Interviewer: The target is a bacterial glutathione S-transferase: MTKPELFWISGSPPAWRVMLALEVKEIDYISRQLDAAANEHKSADFLNLNPRGQVPVLRVGDAIVRESLAIIAYLDRLQPTPPLLGIDPISTAAIWQWLMDFEHNLCPALATVAQAIFRDRVEDRVDEIAAAIEIVMAEIQQIDSRLSQQQYLYEGSLSATDITFYPSWQWLRRALTKNKIPSARH

The starting minibinder is: MKDYYEAYKQFRALTKLYKKLKKANEEEYKEIRKEALEKSKDDEILRDFVEFLLKIYKKYKGF

The predicted pose of the binder on its target:
């Protein structure tokens, strides 16, 4: 089988989702890291792979797959074990409900907060950030409720829900730590 | 992923803090801030989130 190639950028939560899926499924792959500072994701070569200029992109021979959740679905069919997207109609639907809530609600809210921090615009975007925090806390409350009863977000085993949430949370955590100014943190 | 167990502990602390901050007046904010900083002093990850929430809600509420 042709070894998959993953195109990614440092600090990209969606790319990290795909890396976690590859690791969980023990799929060997070629890492194709792009330099965001050099705008390599907007280069003609990369735009031929994905006209949207976004990572992650997975290339397997002639197949090109974009969108992190679509890539995970591809990998789940390529290597069914361990299953990440359920094993029957109900488990598949339940997992996808979580994934869509993350994509539609959590991820945009996290981007609002993270972009304000990275652009040093926290002080003049406070109302927008407070609204985003409300969304983040609602999602976290659902996650807290589930993890108080079980080890993983969906039932007793790892799934795409865990893989999609974890990178986004770690990204916000890193943003908060790296953009603190200037503090004696010891 | 054992990190979920550690994240779970922080989620509960953060949602509790958020609920208090959302409805706080200025005097209540001062008490909430004091308690939240004390409770998070030994957990750097939690402390970073706590400080951010306190900063945002102080400004958002005009305290």
């Amino acid at each position: 089988m042709t070894k998959p190639e993953l195109f990614w950028i440092s600090g990209s939560p969606p790319a990290w989702r795909v890396m976690l899926a590859l690791e969980v499924k023990e799929i060997d792959y070629i890492s194709r890291q792009l330099d965001a500072a050099a705008n390599e994701h907007k280069s003609a070569d990369f735009l031929n792979l994905n006209p949207r200029g976004q990572v992650p992109v997975l290339r397997v021979g002639d197949a090109i797959v974009r969108e992190s959740l679509a890539i995970i679905a591809y990998l789940d069919r390529l290597q069914p074990t361990p299953p990440l997207l359920g094993i029957d109609p109900i488990s598949t639907a339940a997992i996808w409900q979580w994934l869509m809530d993350f994509e539609h609600n959590l991820c945009p809210a996290l981007a609002t907060v993270a972009q304000a921090i990275f652009r040093d615009r926290v002080e003049d975007r406070v109302d927008e950030i407070a609204a985003a925090i409300e969304i983040v806390m609602a999602e976290i409350q659902q996650i807290d409720s589930r993890l108080s009863q079980q080890q993983y977000l969906y039932e007793g085993s790892l799934s795409a829900t865990d893989i999609t949430f974890y990178p986004s949370w770690q990204w916000l955590r890193r943003a908060l730590t790296k953009n603190k100014i200037p503090s004696a943190r010891h | 992923m054992k990190d979920y167990y550690e994240a779970y502990k922080q989620f509960r602390a953060l949602t509790k803090l958020y609920k208090k901050l959302k409805k706080a007046n200025e005097e209540e904010y001062k008490e909430i801030r004091k308690e939240a900083l004390e409770k998070s002093k030994d957990d750097e990850i939690l402390r970073d989130f706590v400080e951010f929430l306190l900063k945002i809600y102080k400004k958002y509420k005009g305290f």

Designer: All the structures and changes in binding here are computed predictions, not measurements.

Interviewer: What does D48->R + L53->D do to the binder?

Designer: Predicted affinity falls sharply, and no reliable pose emerges. Originally, binder D48 forms a salt bridge with target K180, and binder L53 rests on target I133 and M137. Arginine would put like charges together, while aspartate would press a charge against a hydrophobic surface. Either could be costly, and the starting design remains the baseline.

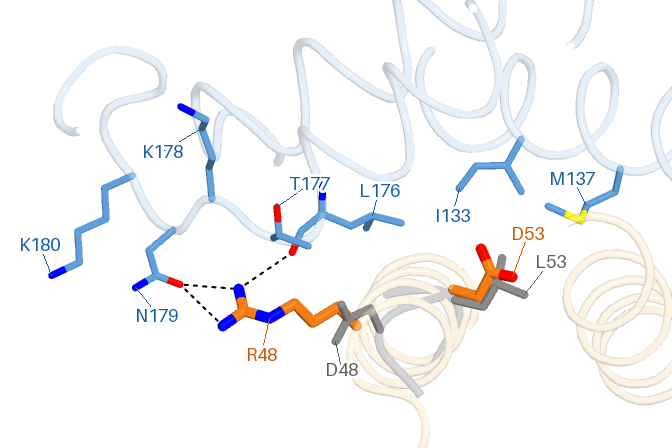
D48->R + L53->D near target I133, M137 and K180, with old side chains gray, new ones orange and target residues blue. In every panel, a dashed line is a polar contact in that particular model; the description keeps to bonds found in a majority of the models.

Interviewer: And Y8->Q + D48->Y?

Designer: Predicted affinity holds about level, so the baseline stays. In helix 1, Q8 keeps the tyrosine's contact with target L147 and hydrogen-bonds to D144. In helix 3, Y48 trades the salt bridge for packing against target T177, K180 and I181, plus a hydrogen bond to the K180 backbone. That salt bridge appears replaceable.

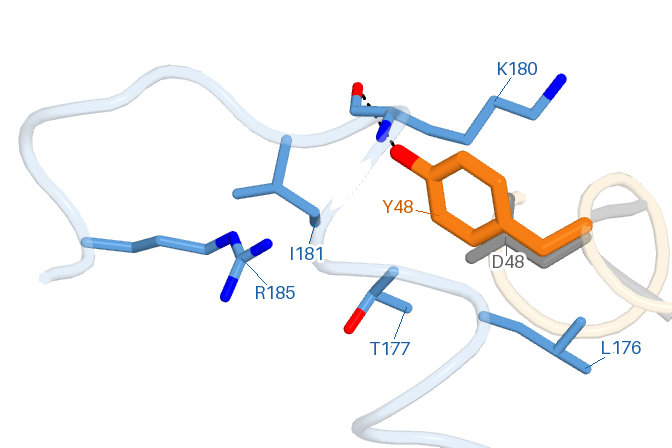
D48->Y beside target T177, K180 and I181.

Interviewer: How does L53->V + I56->W fare?

Designer: There is a steep fall in predicted affinity, with no trustworthy placement of the binder, and both mutations are dropped. Binder I56 normally fits against target I129, A130 and I133, beside L53. Tryptophan may crowd that patch, and the shorter valine may not reach it well.

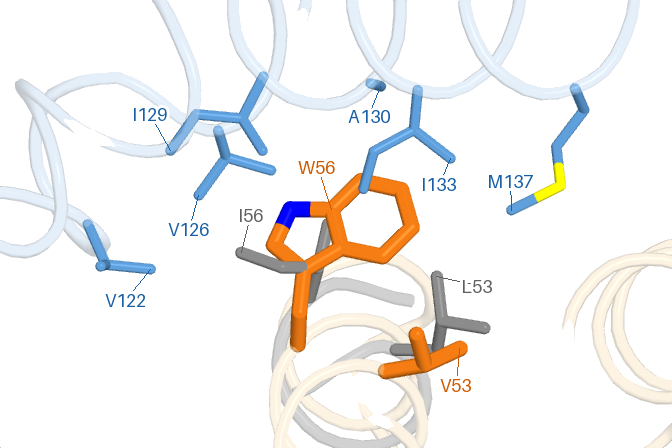
L53->V + I56->W with target I129, A130, I133 and M137.

Interviewer: What about F52->L + L53->Q?

Designer: Predicted affinity falls a long way, again without a dependable pose, so neither is kept. Binder F52 spans a hydrophobic pocket formed by target V113, I117, V122, I129 and L176. Leucine would fill less of it, while glutamine makes the neighboring position polar. The two effects can't be separated here.

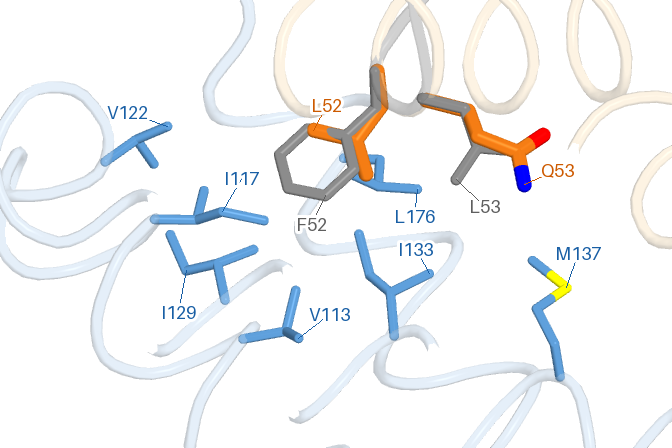
F52->L + L53->Q laid onto the baseline's pose, near target V113, I117, I129, I133 and L176.

Interviewer: What happens with T15->L + K39->E?

Designer: Predicted affinity rises, and this variant becomes the baseline. Binder T15 touches target I140 and Q141, whereas leucine also reaches M137 and D144. A longer, nonpolar side chain plausibly covers this surface better. Binder position 39, in helix 2, has no lasting target contact either way, though an indirect contribution is possible.

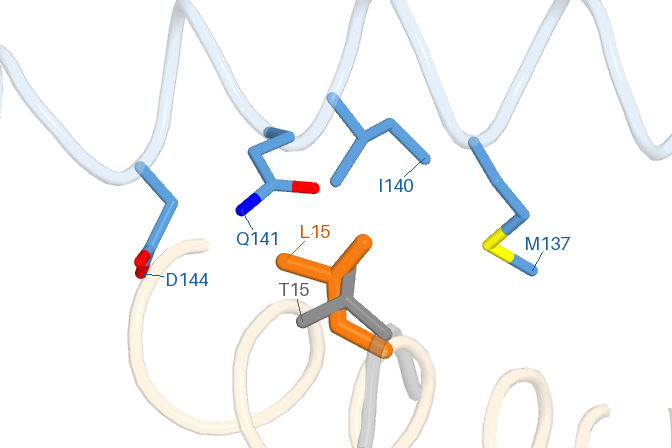
T15->L against target M137, I140, Q141 and D144.

Interviewer: Where does Y18->F + K59->L leave things?

Designer: Predicted affinity is essentially unchanged, and so is the baseline. Binder F18 meets target I133, E134 and M137 just as tyrosine does, suggesting that the ring matters more than the hydroxyl. Binder L59 replaces a salt bridge to target E123 with packing and still touches V126.

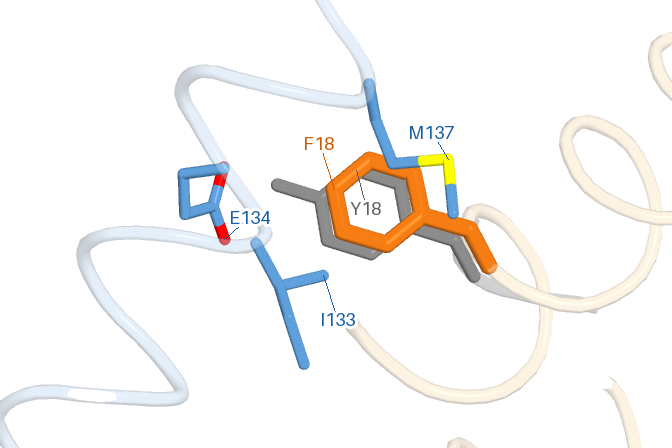
Y18->F beside target I133, E134 and M137.

Interviewer: And D3->S + Y8->W?

Designer: Predicted affinity falls, so the variant is set aside. Binder S3 sits against target Y166, which the aspartate only grazes. Binder W8 retains target L147 and adds contacts with D144 and S148, including a hydrogen bond to D144. Farther away, binder D48 loses a hydrogen bond to target T177. These contacts don't clearly explain the decline.

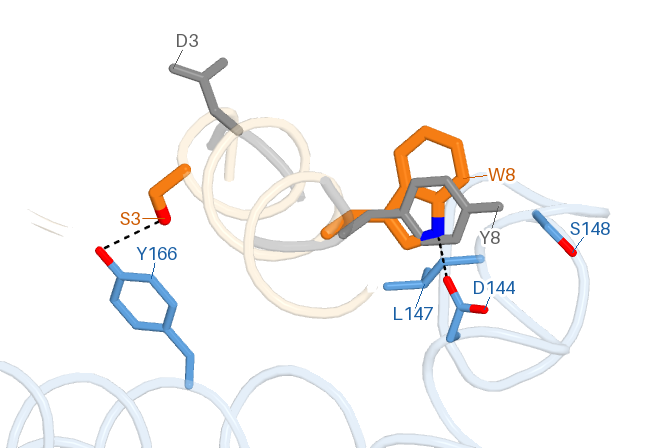
D3->S + Y8->W with target D144, L147, S148 and Y166.

Interviewer: What comes of L15->F + E44->P?

Designer: A large fall in predicted affinity, and the baseline stands. Binder F15 keeps target M137 and Q141 but loses I140 and D144, so the rigid ring may fit less well than leucine. Binder E44 only brushes target K180, and proline has no steady contact. Proline could also disturb helix 3, where binder D48 loses its salt bridge to K180.

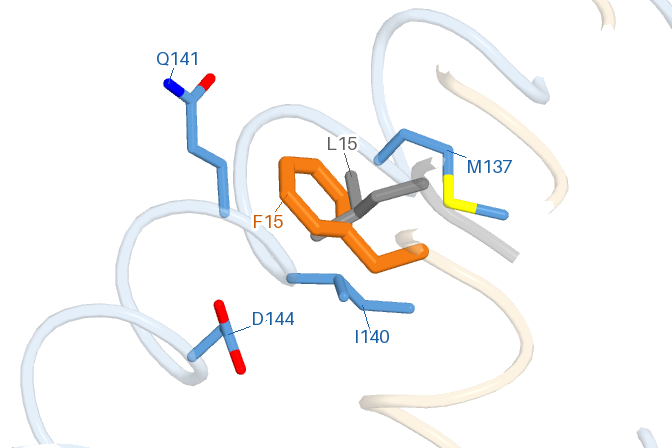
L15->F near target M137, I140, Q141 and D144.

Interviewer: How about Y5->Q + A7->V?

Designer: With these, predicted affinity rises, and both enter the baseline. Binder Y5 has no stable target contact, but glutamine lies against target Q151 and hydrogen-bonds to its backbone. Binder V7 extends the alanine's contact with target Y166 to W169, giving those aromatic rings more nonpolar surface to meet. Either mutation, or both, may be responsible.

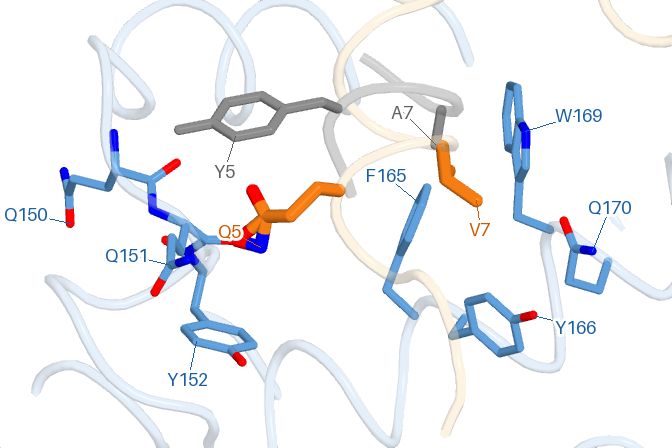
Y5->Q + A7->V with target Q151, Y166 and W169.

Interviewer: What does Q5->K + L53->Q give?

Designer: Predicted affinity falls heavily, and neither is carried forward. Binder K5 loses the hold on target Q151, and Q53 scarcely reaches target I133 and M137. Every variant replacing L53 so far fares much worse, even with nonpolar valine. That suggests leucine's shape matters along with its hydrophobicity, although a second mutation is always present.

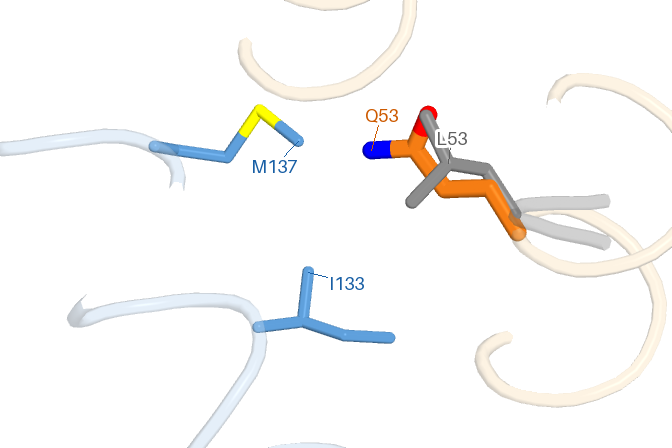
L53->Q beside target I133 and M137.

Interviewer: And D48->S + F52->L?

Designer: Predicted affinity falls far below the baseline, which stays in place. The binder shifts on the target. Binder S48 touches target L176 instead of hydrogen-bonding to T177. Binder L52 gives up target V122, L176 and I181 while picking up A116 and I133. Both variants containing L52 fare poorly, so the pocket probably prefers the broad phenyl ring.

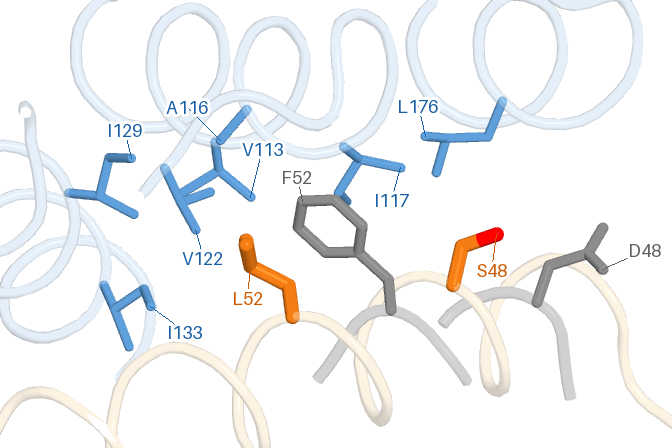
D48->S + F52->L among target V113, I117, V122, I129 and L176.

Interviewer: What is the effect of R12->A + E51->I?

Designer: Predicted affinity barely moves, and the baseline is retained. Alanine removes binder R12's salt bridge to target D144, while I51 loses only a glancing contact with target R185. Binder D48 regains its bridge to target K180, which may compensate, or the R12 pairing may simply contribute little.

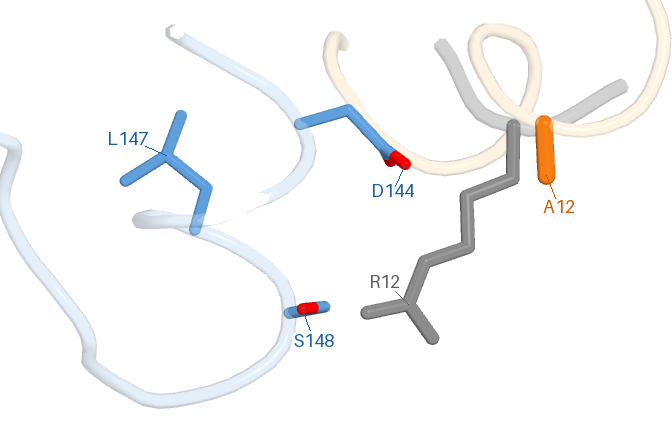
R12->A near target D144, L147 and S148.

Interviewer: How does F11->A + K59->L turn out?

Designer: Predicted affinity rises, making this the new baseline. Binder A11 keeps target I140 and W169 but gives up the phenylalanine's contacts with I143 and F165. Nearby, binder Y4, V7 and Y8 gain contacts with target Y152, Q170 and D162, respectively, so removing bulk may let helix 1 settle better. Binder L59 again swaps the salt bridge to target E123 for packing. Its earlier neutral showing alongside Y18->F points toward A11 as the cause, though neither mutation appears alone.

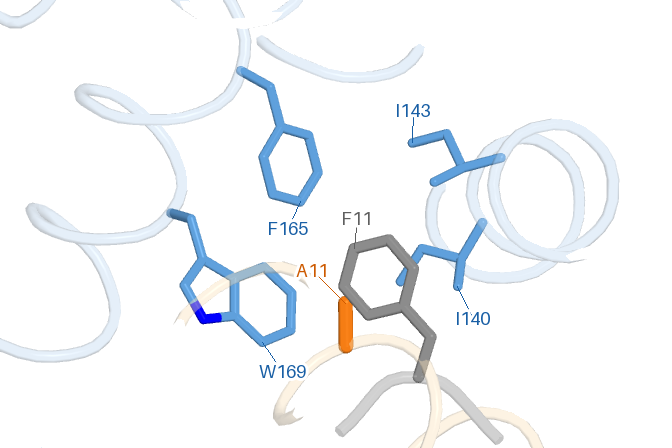
F11->A with target I140, I143, F165 and W169.

Interviewer: What about R33->S + L37->F?

Designer: No real change in predicted affinity, and none to the baseline. Both positions lie in binder helix 2 and make no sustained target contact before or after, which probably explains it.

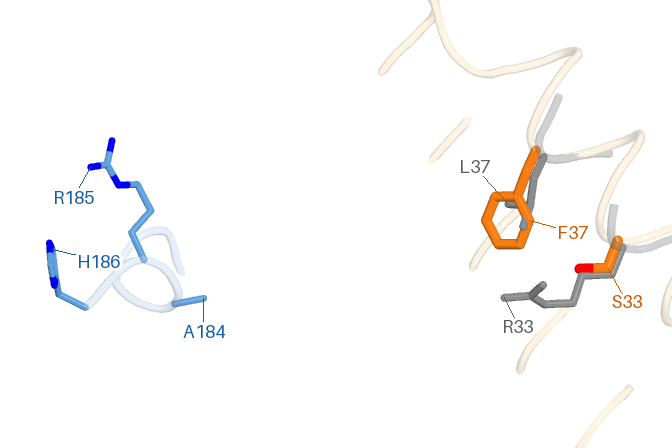
R33->S + L37->F, shown with target A184, R185 and H186.

Interviewer: And R33->L + I56->A?

Designer: Predicted affinity stays roughly the same, so they aren't adopted. Binder position 33 still doesn't engage the target. Binder A56 only skims target I129 and I133, where isoleucine makes solid contact. Position 56 seems able to shrink, whereas the earlier variant enlarging it fares much worse.

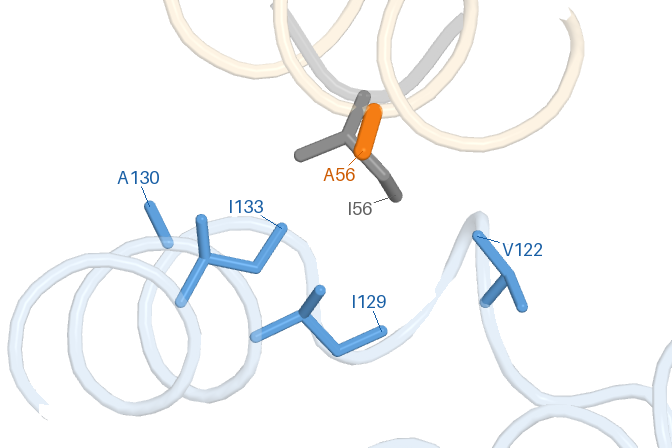
I56->A beside target I129 and I133.

Interviewer: What happens with L37->M + F49->Y?

Designer: Predicted affinity is about even with the baseline, which is kept. Binder M37 stays clear of the target, like the leucine. Binder Y49 preserves the ring's packing against target W169, L172, R173 and L176 and adds hydrogen bonding to W169. Those bonds may only repay the cost of taking the hydroxyl out of water.

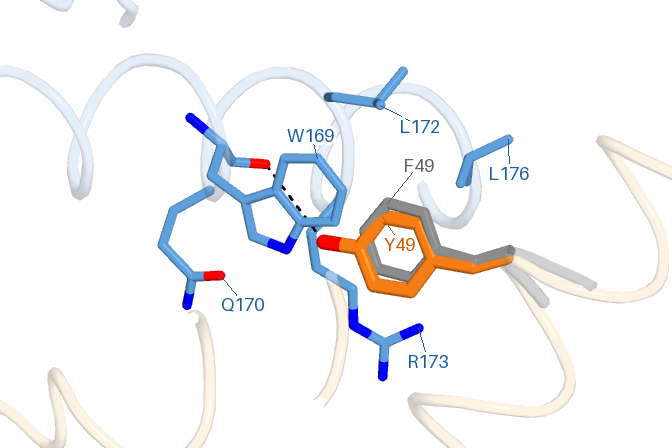
F49->Y with target W169, L172, R173 and L176.

Interviewer: Which design is best overall?

Designer: The one carrying Y5->Q + A7->V + F11->A + T15->L + K39->E + K59->L. Its predicted affinity is far above the start's, and its interface is modelled with confidence.

Its sequence is: MKDYQEVYKQARALLKLYKKLKKANEEEYKEIRKEALEESKDDEILRDFVEFLLKIYKLYKGF

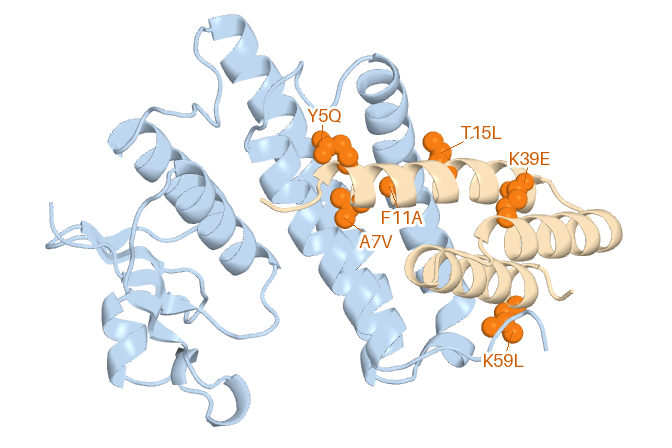
The final complex, with the target pale blue, the binder pale orange and side chains that differ from the start as orange spheres.

Interviewer: What does this target want from a binder?

Designer: The predictions favor well-fitted hydrophobic side chains on binder helices 1 and 3. In helix 3, that means phenylalanine at 52 for the pocket around target V113 and I117, leucine at 53 against target I133, and phenylalanine or tyrosine at 49 beside target W169.

In helix 1, they favor valine at 7 and a small residue at 11 near target W169, leucine at 15 over target M137 and I140, and glutamine at 5 for the target Q151 backbone. The aromatic residues at binder positions 4, 8 and 18 add further packing. Salt bridges from binder positions 12, 48 and 59 look replaceable, and positions 33 and 37 appear tolerant.

The predictions argue against polar or shorter residues at binder position 53 and against leucine at 52. They also suggest caution with tryptophan at 8 or 56, phenylalanine at 15, proline at 44 and arginine at 48 facing target K180. Since all the mutations come in pairs, each preference for a single position remains an inference.